Researcher: A methionine on one strand of the target lies against the nanobody's CDR3. The target is the archaeal ribosome assembly factor SBDS: MTSAEHQKMLNSLAITLESQGITITHIDIAEMPEYFDEKYRSLPKPKERDGQTPDLEGMKGALRHLGEVKTYIKDDPNINAQLKAFTGREMNGKDIPLHIAVPKELKKELEKKLYKLGLYEKCKKGSIRIWS

The starting nanobody is: QVQLQESGGGLVQPGGSLRLSCAASGRTFRRYIGSWFRQAPGKEREFVAVAPWGGGSPFYADSVQGRFTVSRDDAKNTVYLQMNSLKPEDTAVYYCAILEIDSSGDETYYWGQGTQVTVSA

Computed backbone of the complex, before any changes:
């Protein structure tokens, strides 16, 4: 279920990633275009990867980046599958970075989830970034 | 069938300028990202600059920021790289790349053959 909070955070994540040199190529606007900058409204939706679809995709140079907004963690039955699908991929011999936007109050819960899933080393090397 | 043709490379003195062009033929692109990469002898290919479509800001590698400017002319299906204040370390084969994204969101990469840029006193 897609909420207004989720969509507003997705717009903010897209803007943040552009400030990092990432060109946004795909973004999942769930019939709420009013929350998005006009430049995102005509972009296609992201593509499915390993049964999971990220909230946005972009490119920094020749490297793909994925973005995901999580507004809840412990009650999300699909989060483990999503995190595994989005972090297990490489492009040109490098990890495809995953950017996760969460509310500040959920940051520690997300960090614990990533640790439990064995993804700590990817966080340390910057292949997983948390934005809050 | 899409073909990319780079041009504008050559020999130039330090501090000089060159303008590279990358012309795409075969059909008109609706959505594309134009990019430049370079490869010096014995080194890996590295990102130089990207020209995103509509509304997006260009982005540059730190080593060329402030000296290079990427642009595009959609009517001519052409991406440009204006290179100013050239240094010997800019010597490389420069490659154009186009990432096309269709209405379904499918991506196709096209690469040019490369054009040599040599910066030498």
């Amino acid at each position: 279920m897609t909420s207004a909070e989720h969509q507003k955070m997705l717009n903010s994540l897209a803007i943040t990633l552009e400030s990092q040199g990432i060109t946004i190529t795909h973004i999942d606007i769930a019939e709420m275009p009013e929350y998005f900058d006009e430049k995102y409204r005509s972009l296609p939706k992201p593509k499915e990867r390993d049964g999971q679809t990220p909230d946005l995709e972009g490119m920094k140079g020749a490297l793909r980046h994925l973005g995901e907004v999580k507004t809840y963690i412990k009650d999300d039955p699909n989060i483990n599958a999503q995190l595994k699908a989005f972090t297990g991929r490489e492009m040109n011999g490098k990890d495809i970075p995953l950017h996760i936007a969460v509310p500040k109050e959920l940051k520690k819960e997300l960090e614990k989830k990533l640790y439990k899933l064995g993804l700590y080393e990817k966080c340390k090397k910057g292949s997983i970034r948390i934005w809050s | 069938q899409v073909q990319l043709q780079e041009s504008g490379g050559g020999l130039v003195q330090p501090g000089g300028s060159l303008r590279l062009s990358c012309a795409a033929s075969g059909r008109t692109f609706r959505r594309y990202i134009g990019s430049w990469f370079r490869q010096a002898p014995g080194k890996e290919r590295e990102f130089v600059a990207v020209a995103p479509w509509g509304g997006g800001s260009p982005f540059y590698a730190d080593s060329v920021q402030g000296r290079f400017t990427v642009s595009r002319d959609d009517a001519k299906n052409t991406v440009y790289l204006q290179m100013n204040s050239l240094k010997p370390e800019d010597t490389a084969v420069y490659y154009c790349a186009i990432l096309e994204i269709d209405s379904s969101g499918d991506e196709t990469y096209y690469w040019g053959q490369g054009t040599q840029v040599t910066v030498s006193a």

Modeller: Numbering runs sequentially along each chain, and that methionine is the target's Met59. The structures are computed, so every effect on binding here is a prediction rather than a measurement.

Researcher: What do F59W and Y109L do?

Modeller: The binder's Phe59 rests on target Gly21 and Lys60, and its Tyr109 on target Met59. The predicted effect is neutral, so the baseline stays. Trp59 covers target Ser19 through Gly21, while Leu109 has no stable contact, so a gain and a loss may cancel.

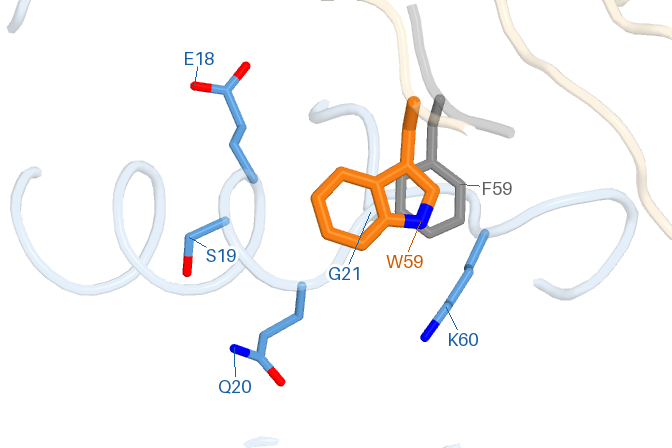
F59W near target Gly21 and Lys60, with the old side chain gray, the new one orange and target residues blue. These views use one predicted model apiece and draw its polar contacts as dashes; a bond that most other predictions lack is treated as absent in the text.

Researcher: And I33L with P58T?

Modeller: In the binder, Ile33 touches target Thr23 and Pro58 has no regular partner. The modelled interaction gets much stronger, making this the baseline. Leu33 keeps Thr23 and adds target Met59, while Thr58 stays free. Leucine branches farther out and plausibly reaches the methionine better, though neither mutation is tested alone.

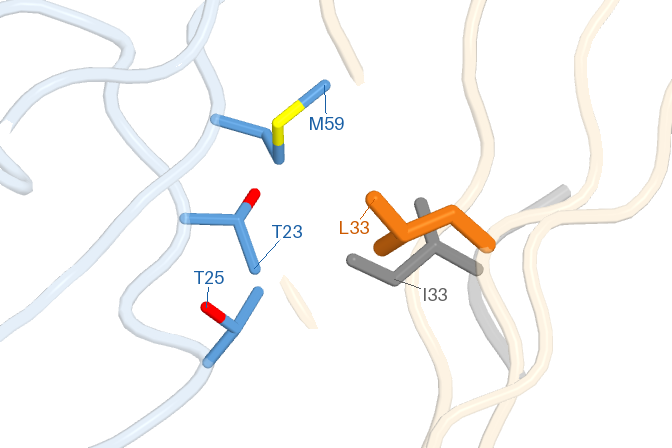
I33L beside target Thr23 and Met59.

Researcher: What about G105V and Y109D?

Modeller: The binder's Gly105 backbone hydrogen-bonds to target His26, and its Tyr109 now only grazes target Met59 and Met91. The predicted effect is negative. The pose shifts, Val105 bonds through its backbone to target Arg49 and Arg64, and Asp109 finds no partner. Binder Asp106 trades target Lys47 for Arg49, suggesting that valine reshapes the loop.

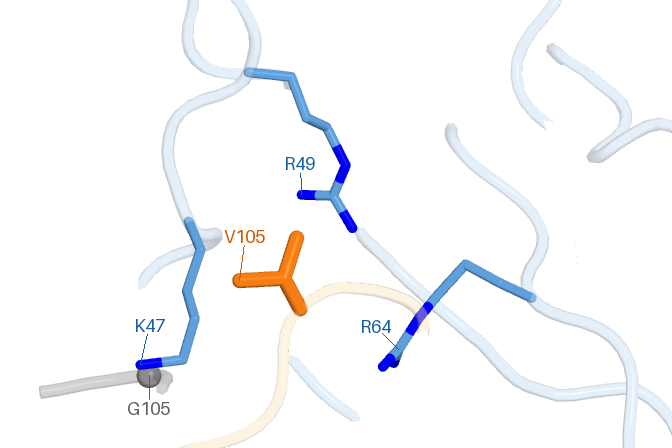
G105V near target Lys47, Arg49 and Arg64, with the old binder laid onto the new pose.

Researcher: How do R31N and E107Y fare?

Modeller: Binder Arg31 bonds to the target's Ser42 backbone and leans on Pro44. Binder Glu107 lies against target His26 and forms a salt bridge with Arg64, though near the like-charged Glu57. The modelled interaction weakens sharply, with no reliable placement. Losing arginine's reach, glutamate's charge or both could explain it.

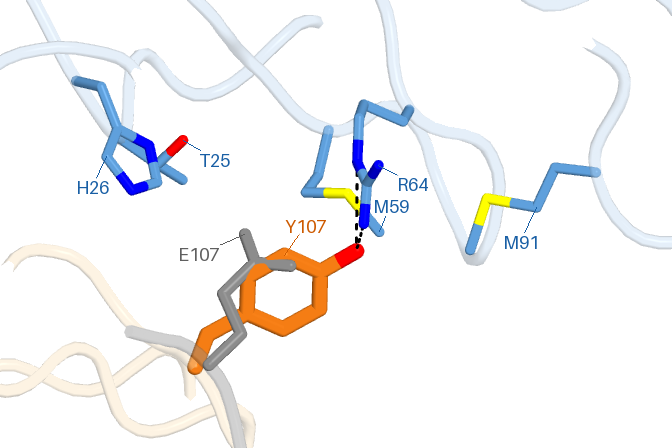
E107Y near target His26 and Arg64.

Researcher: Suppose the mutations are D106R and E107R.

Modeller: These binder acids pair with target Lys47 and Arg64, respectively. The predicted effect is strongly negative, and the pose is uncertain. Two arginines facing that basic patch probably turn attraction into repulsion.

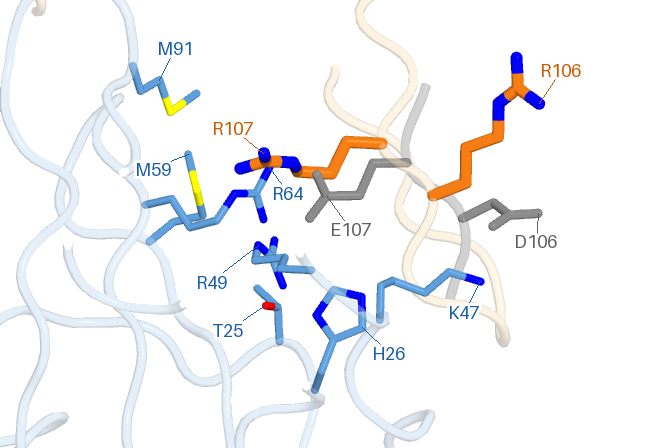
D106R and E107R near target Lys47 and Arg64, laid onto the earlier design's pose.

Researcher: What happens with G56Q and S104D?

Modeller: Binder Gly56 has no lasting contact, and the binder's Ser104 backbone bonds to target Lys47. The modelled interaction gets stronger, and both mutations enter the baseline. Gln56 touches target Glu18, Ile24 and Lys39 and hydrogen-bonds to the Ile24 backbone, while binder Ser57 gains bonds to Glu18. Asp104 keeps the Lys47 bond. The new polar network is the likelier cause, though added negative charge may help.

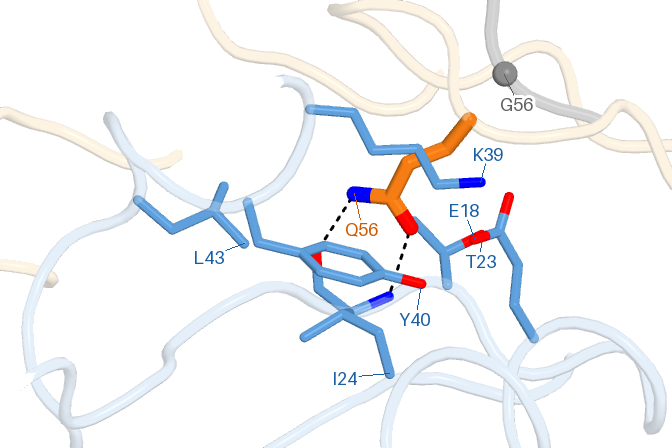
G56Q among target Glu18, Ile24 and Lys39.

Researcher: And P52D with F59R?

Modeller: The binder's Pro52 sits on target Thr23, and its Phe59 on Gly21. The predicted effect is heavily negative, with no dependable pose. Both mutations put a charge where a nonpolar ring lay, which may be costly to bury.

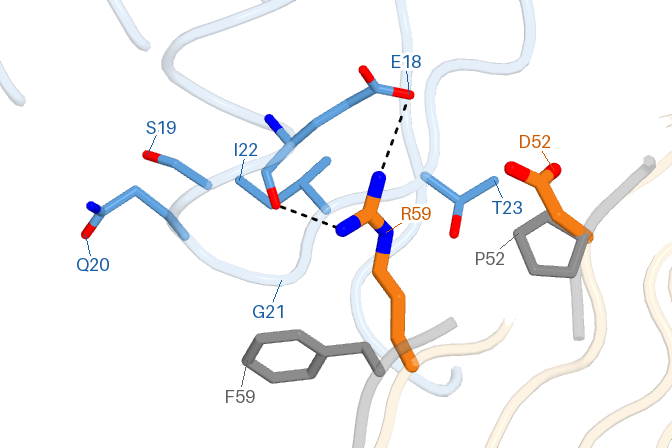
P52D and F59R near target Gly21 and Thr23.

Researcher: What do S57H and I101A give?

Modeller: Binder Ser57 hydrogen-bonds to target Glu18, and binder Ile101 covers target Thr25. The modelled interaction gets far weaker, and the complex cannot be placed reliably. Histidine may crowd the serine's spot, while alanine offers less surface for packing.

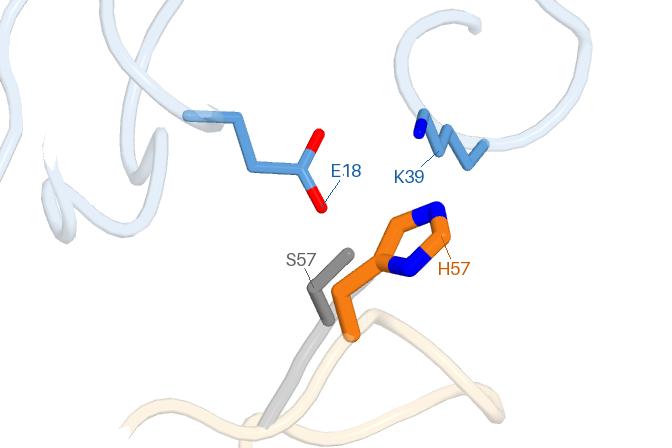
S57H near target Glu18 and Lys39, laid onto the earlier design's pose.

Researcher: How about D104L and G105Y?

Modeller: The backbones of binder Asp104 and Gly105 bond to target Lys47 and His26, respectively. There is a large negative predicted effect. Leu104 only brushes Lys47, Tyr105 has no stable partner, and binder Glu107 leaves His26. The loop may not accommodate this much bulk.

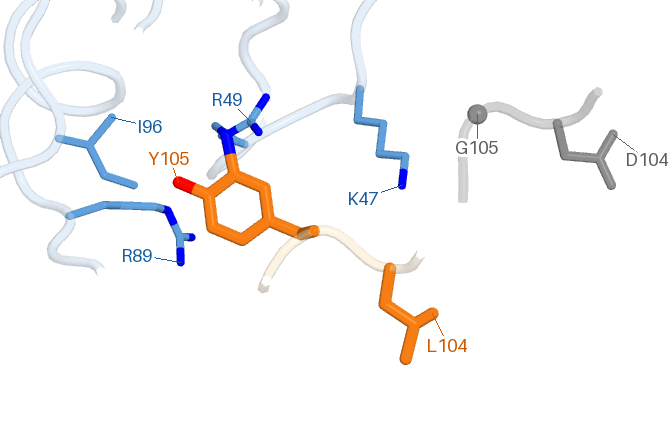
D104L and G105Y near target Lys47 and Arg49, with the old binder laid onto the new pose.

Researcher: What follows from Q56I and L99I?

Modeller: Binder Gln56 meets target Glu18, Ile24 and Lys39, and binder Leu99 presses on target Met59. The modelled interaction becomes much weaker. Both isoleucines merely skim the target, and binder Ser57 loses its Glu18 bonds. Isoleucine lacks glutamine's hydrogen-bonding amide, and its early branch may fit poorly at 99.

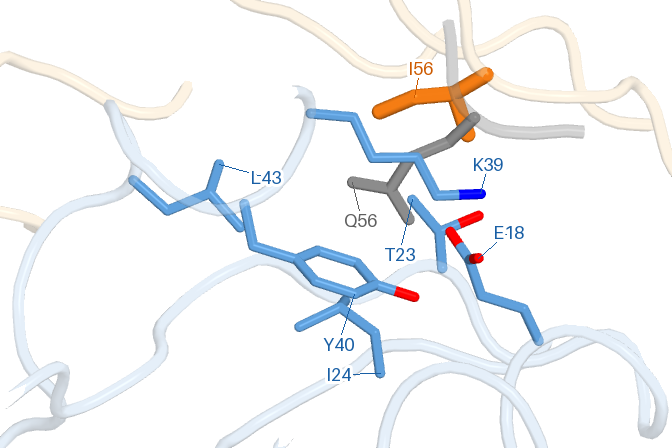
Q56I near target Glu18, Ile24 and Lys39.

Researcher: And F59L with I101R?

Modeller: The binder's Phe59 touches target Gly21, and its Ile101 touches Thr25. The predicted effect is strongly negative, leaving no trustworthy pose. A long, charged arginine may suit the Thr25 surface poorly, but leucine's share is unknown.

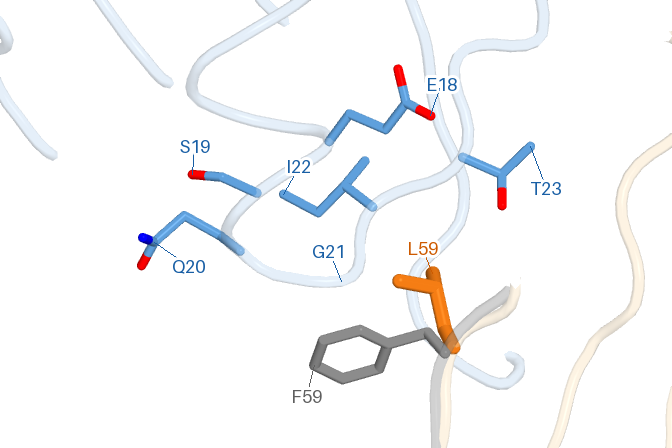
F59L near target Gly21, laid onto the earlier design's pose.

Researcher: What about W53P and Y109W?

Modeller: Binder Trp53 lies on target Thr25 and Leu43, and binder Tyr109 on target Met59. The modelled interaction strengthens, and this candidate becomes the baseline. Trp109 spans Met59 and Ala62, probably thanks to its broader ring. Pro53 only grazes target Thr23, so the contacts do not explain why losing Trp53 is tolerated.

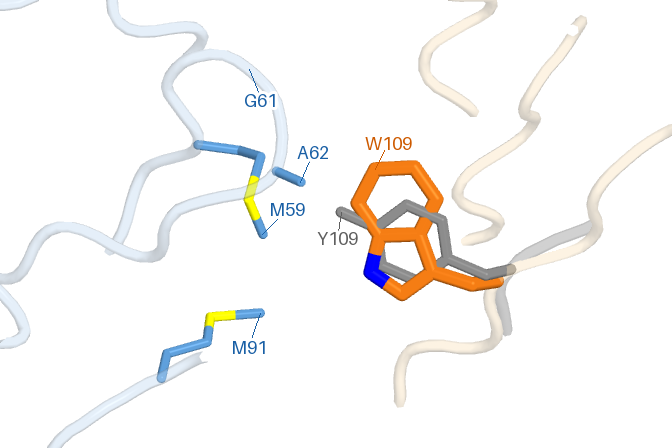
Y109W beside target Met59 and Ala62.

Researcher: How do V50A and G105D do?

Modeller: Binder Val50 lightly touches target Thr23, and binder Gly105 makes its backbone bond to His26. The predicted effect is very negative, with no convincing placement. Aspartate may restrict a turn that needs glycine's flexibility, and alanine may leave a gap.

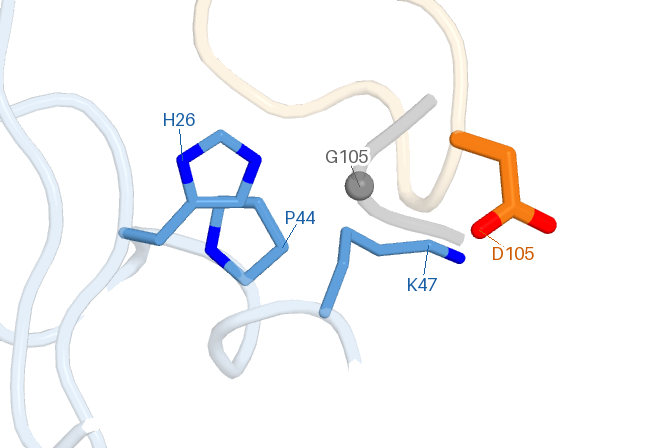
G105D near target His26 and Lys47, laid onto the earlier design's pose.

Researcher: And F59A with D106M?

Modeller: The binder's Phe59 now contacts target Glu18 and Gly21, and its Asp106 pairs with Lys47. The modelled interaction is essentially unchanged, and the baseline stays. Ala59 still reaches Gly21, while Met106 hardly meets Lys47. Binder Ser57 and Asp104 each lose a hydrogen bond too. Apparently neither the ring nor that salt bridge is essential.

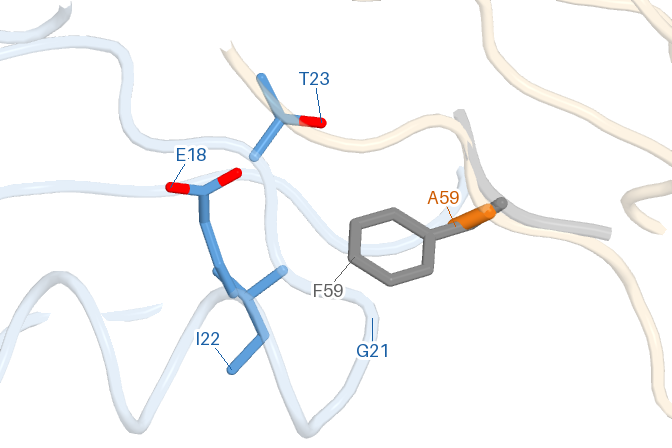
F59A near target Glu18 and Gly21.

Researcher: What do R31L and Q56I do together?

Modeller: Binder Arg31 holds target Ser42 and Pro44, and binder Gln56 now touches target Tyr40 as well as Glu18, Ile24 and Lys39. The modelled interaction gets far weaker. Leu31 has no steady partner, Ile56 keeps only Lys39, and binder Ser57 again loses Glu18. Binder Tyr32 gains contacts, but these evidently cannot replace the lost hydrogen bonds.

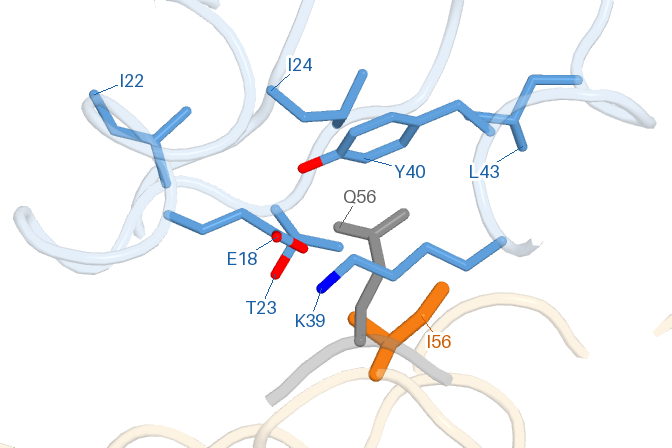
Q56I among target Glu18, Ile24, Lys39 and Tyr40.

Researcher: What about P52I and L99I?

Modeller: Binder Pro52 rests on target Thr23, and binder Leu99 on target Met59. The predicted effect is sharply negative, and the pose is unreliable. All these side chains are nonpolar, so shape or loop conformation is the probable issue.

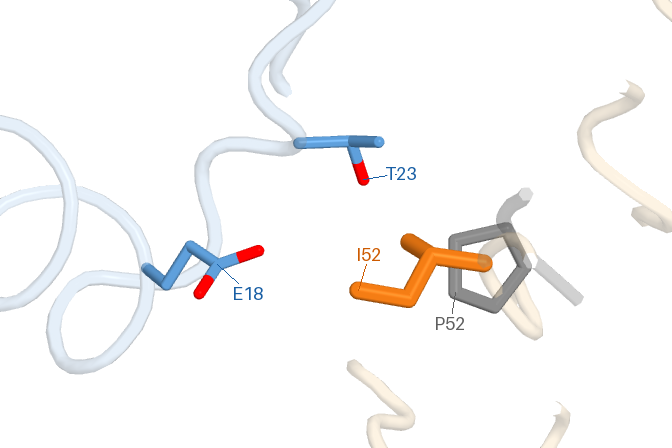
P52I near target Glu18 and Thr23.

Researcher: And S103W with G105D?

Modeller: Binder Ser103 brushes target Pro44, and the binder's Gly105 backbone bonds to His26. The modelled interaction gets weaker. Trp103 grazes target Lys47 and Asp105 lies against it, while binder Asp106 loses that salt bridge and Glu107 leaves target His26. Again, a side chain at 105 seems to rearrange the loop.

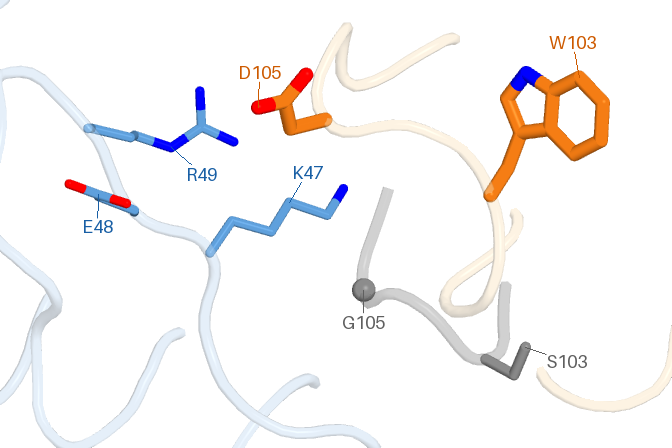
S103W and G105D near target Lys47 and Arg49, with the old binder laid onto the new pose.

Researcher: Which candidate is best overall?

Modeller: The one carrying I33L, W53P, G56Q, P58T, S104D and Y109W. Its predicted interface is confident, and its modelled interaction is much stronger than the starting nanobody's: QVQLQESGGGLVQPGGSLRLSCAASGRTFRRYLGSWFRQAPGKEREFVAVAPPGGQSTFYADSVQGRFTVSRDDAKNTVYLQMNSLKPEDTAVYYCAILEIDSDGDETWYWGQGTQVTVSA

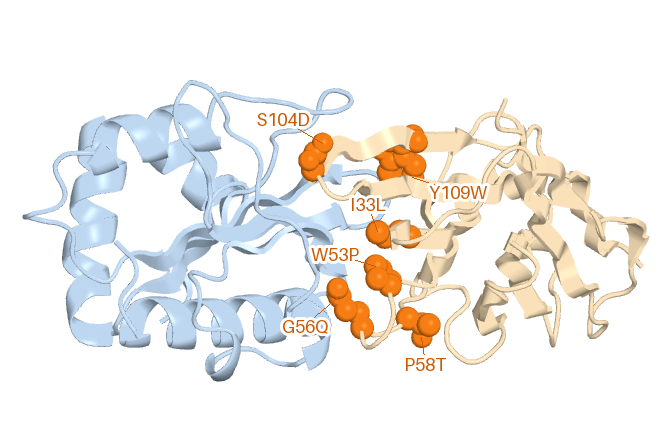
The whole final complex, with the target pale blue, the binder pale orange and side chains that differ from the start as orange spheres.

Researcher: What does this target want from a binder?

Modeller: Mutations come in pairs, so individual roles are inferred. The predictions favor nonpolar cover over target Thr23, Thr25 and Met59 through Ala62, supplied by binder Leu33, Pro52, Leu99, Ile101 and Trp109, with framework Phe37 and Phe47. Around it they favor hydrogen bonds from binder Gln56 to the target's Ile24 backbone, Ser57 to target Glu18, and Arg31 to the target's Ser42 backbone. In CDR3 they favor a flexible Gly105 at target His26 and an acidic Glu107 facing target Arg64. Binder positions 53, 59 and 106 appear more forgiving.

The predictions disfavor arginines facing target Lys47 and Arg64, charges at binder 52 or 101, isoleucine at 56 or 99, and every replacement tried for Gly105.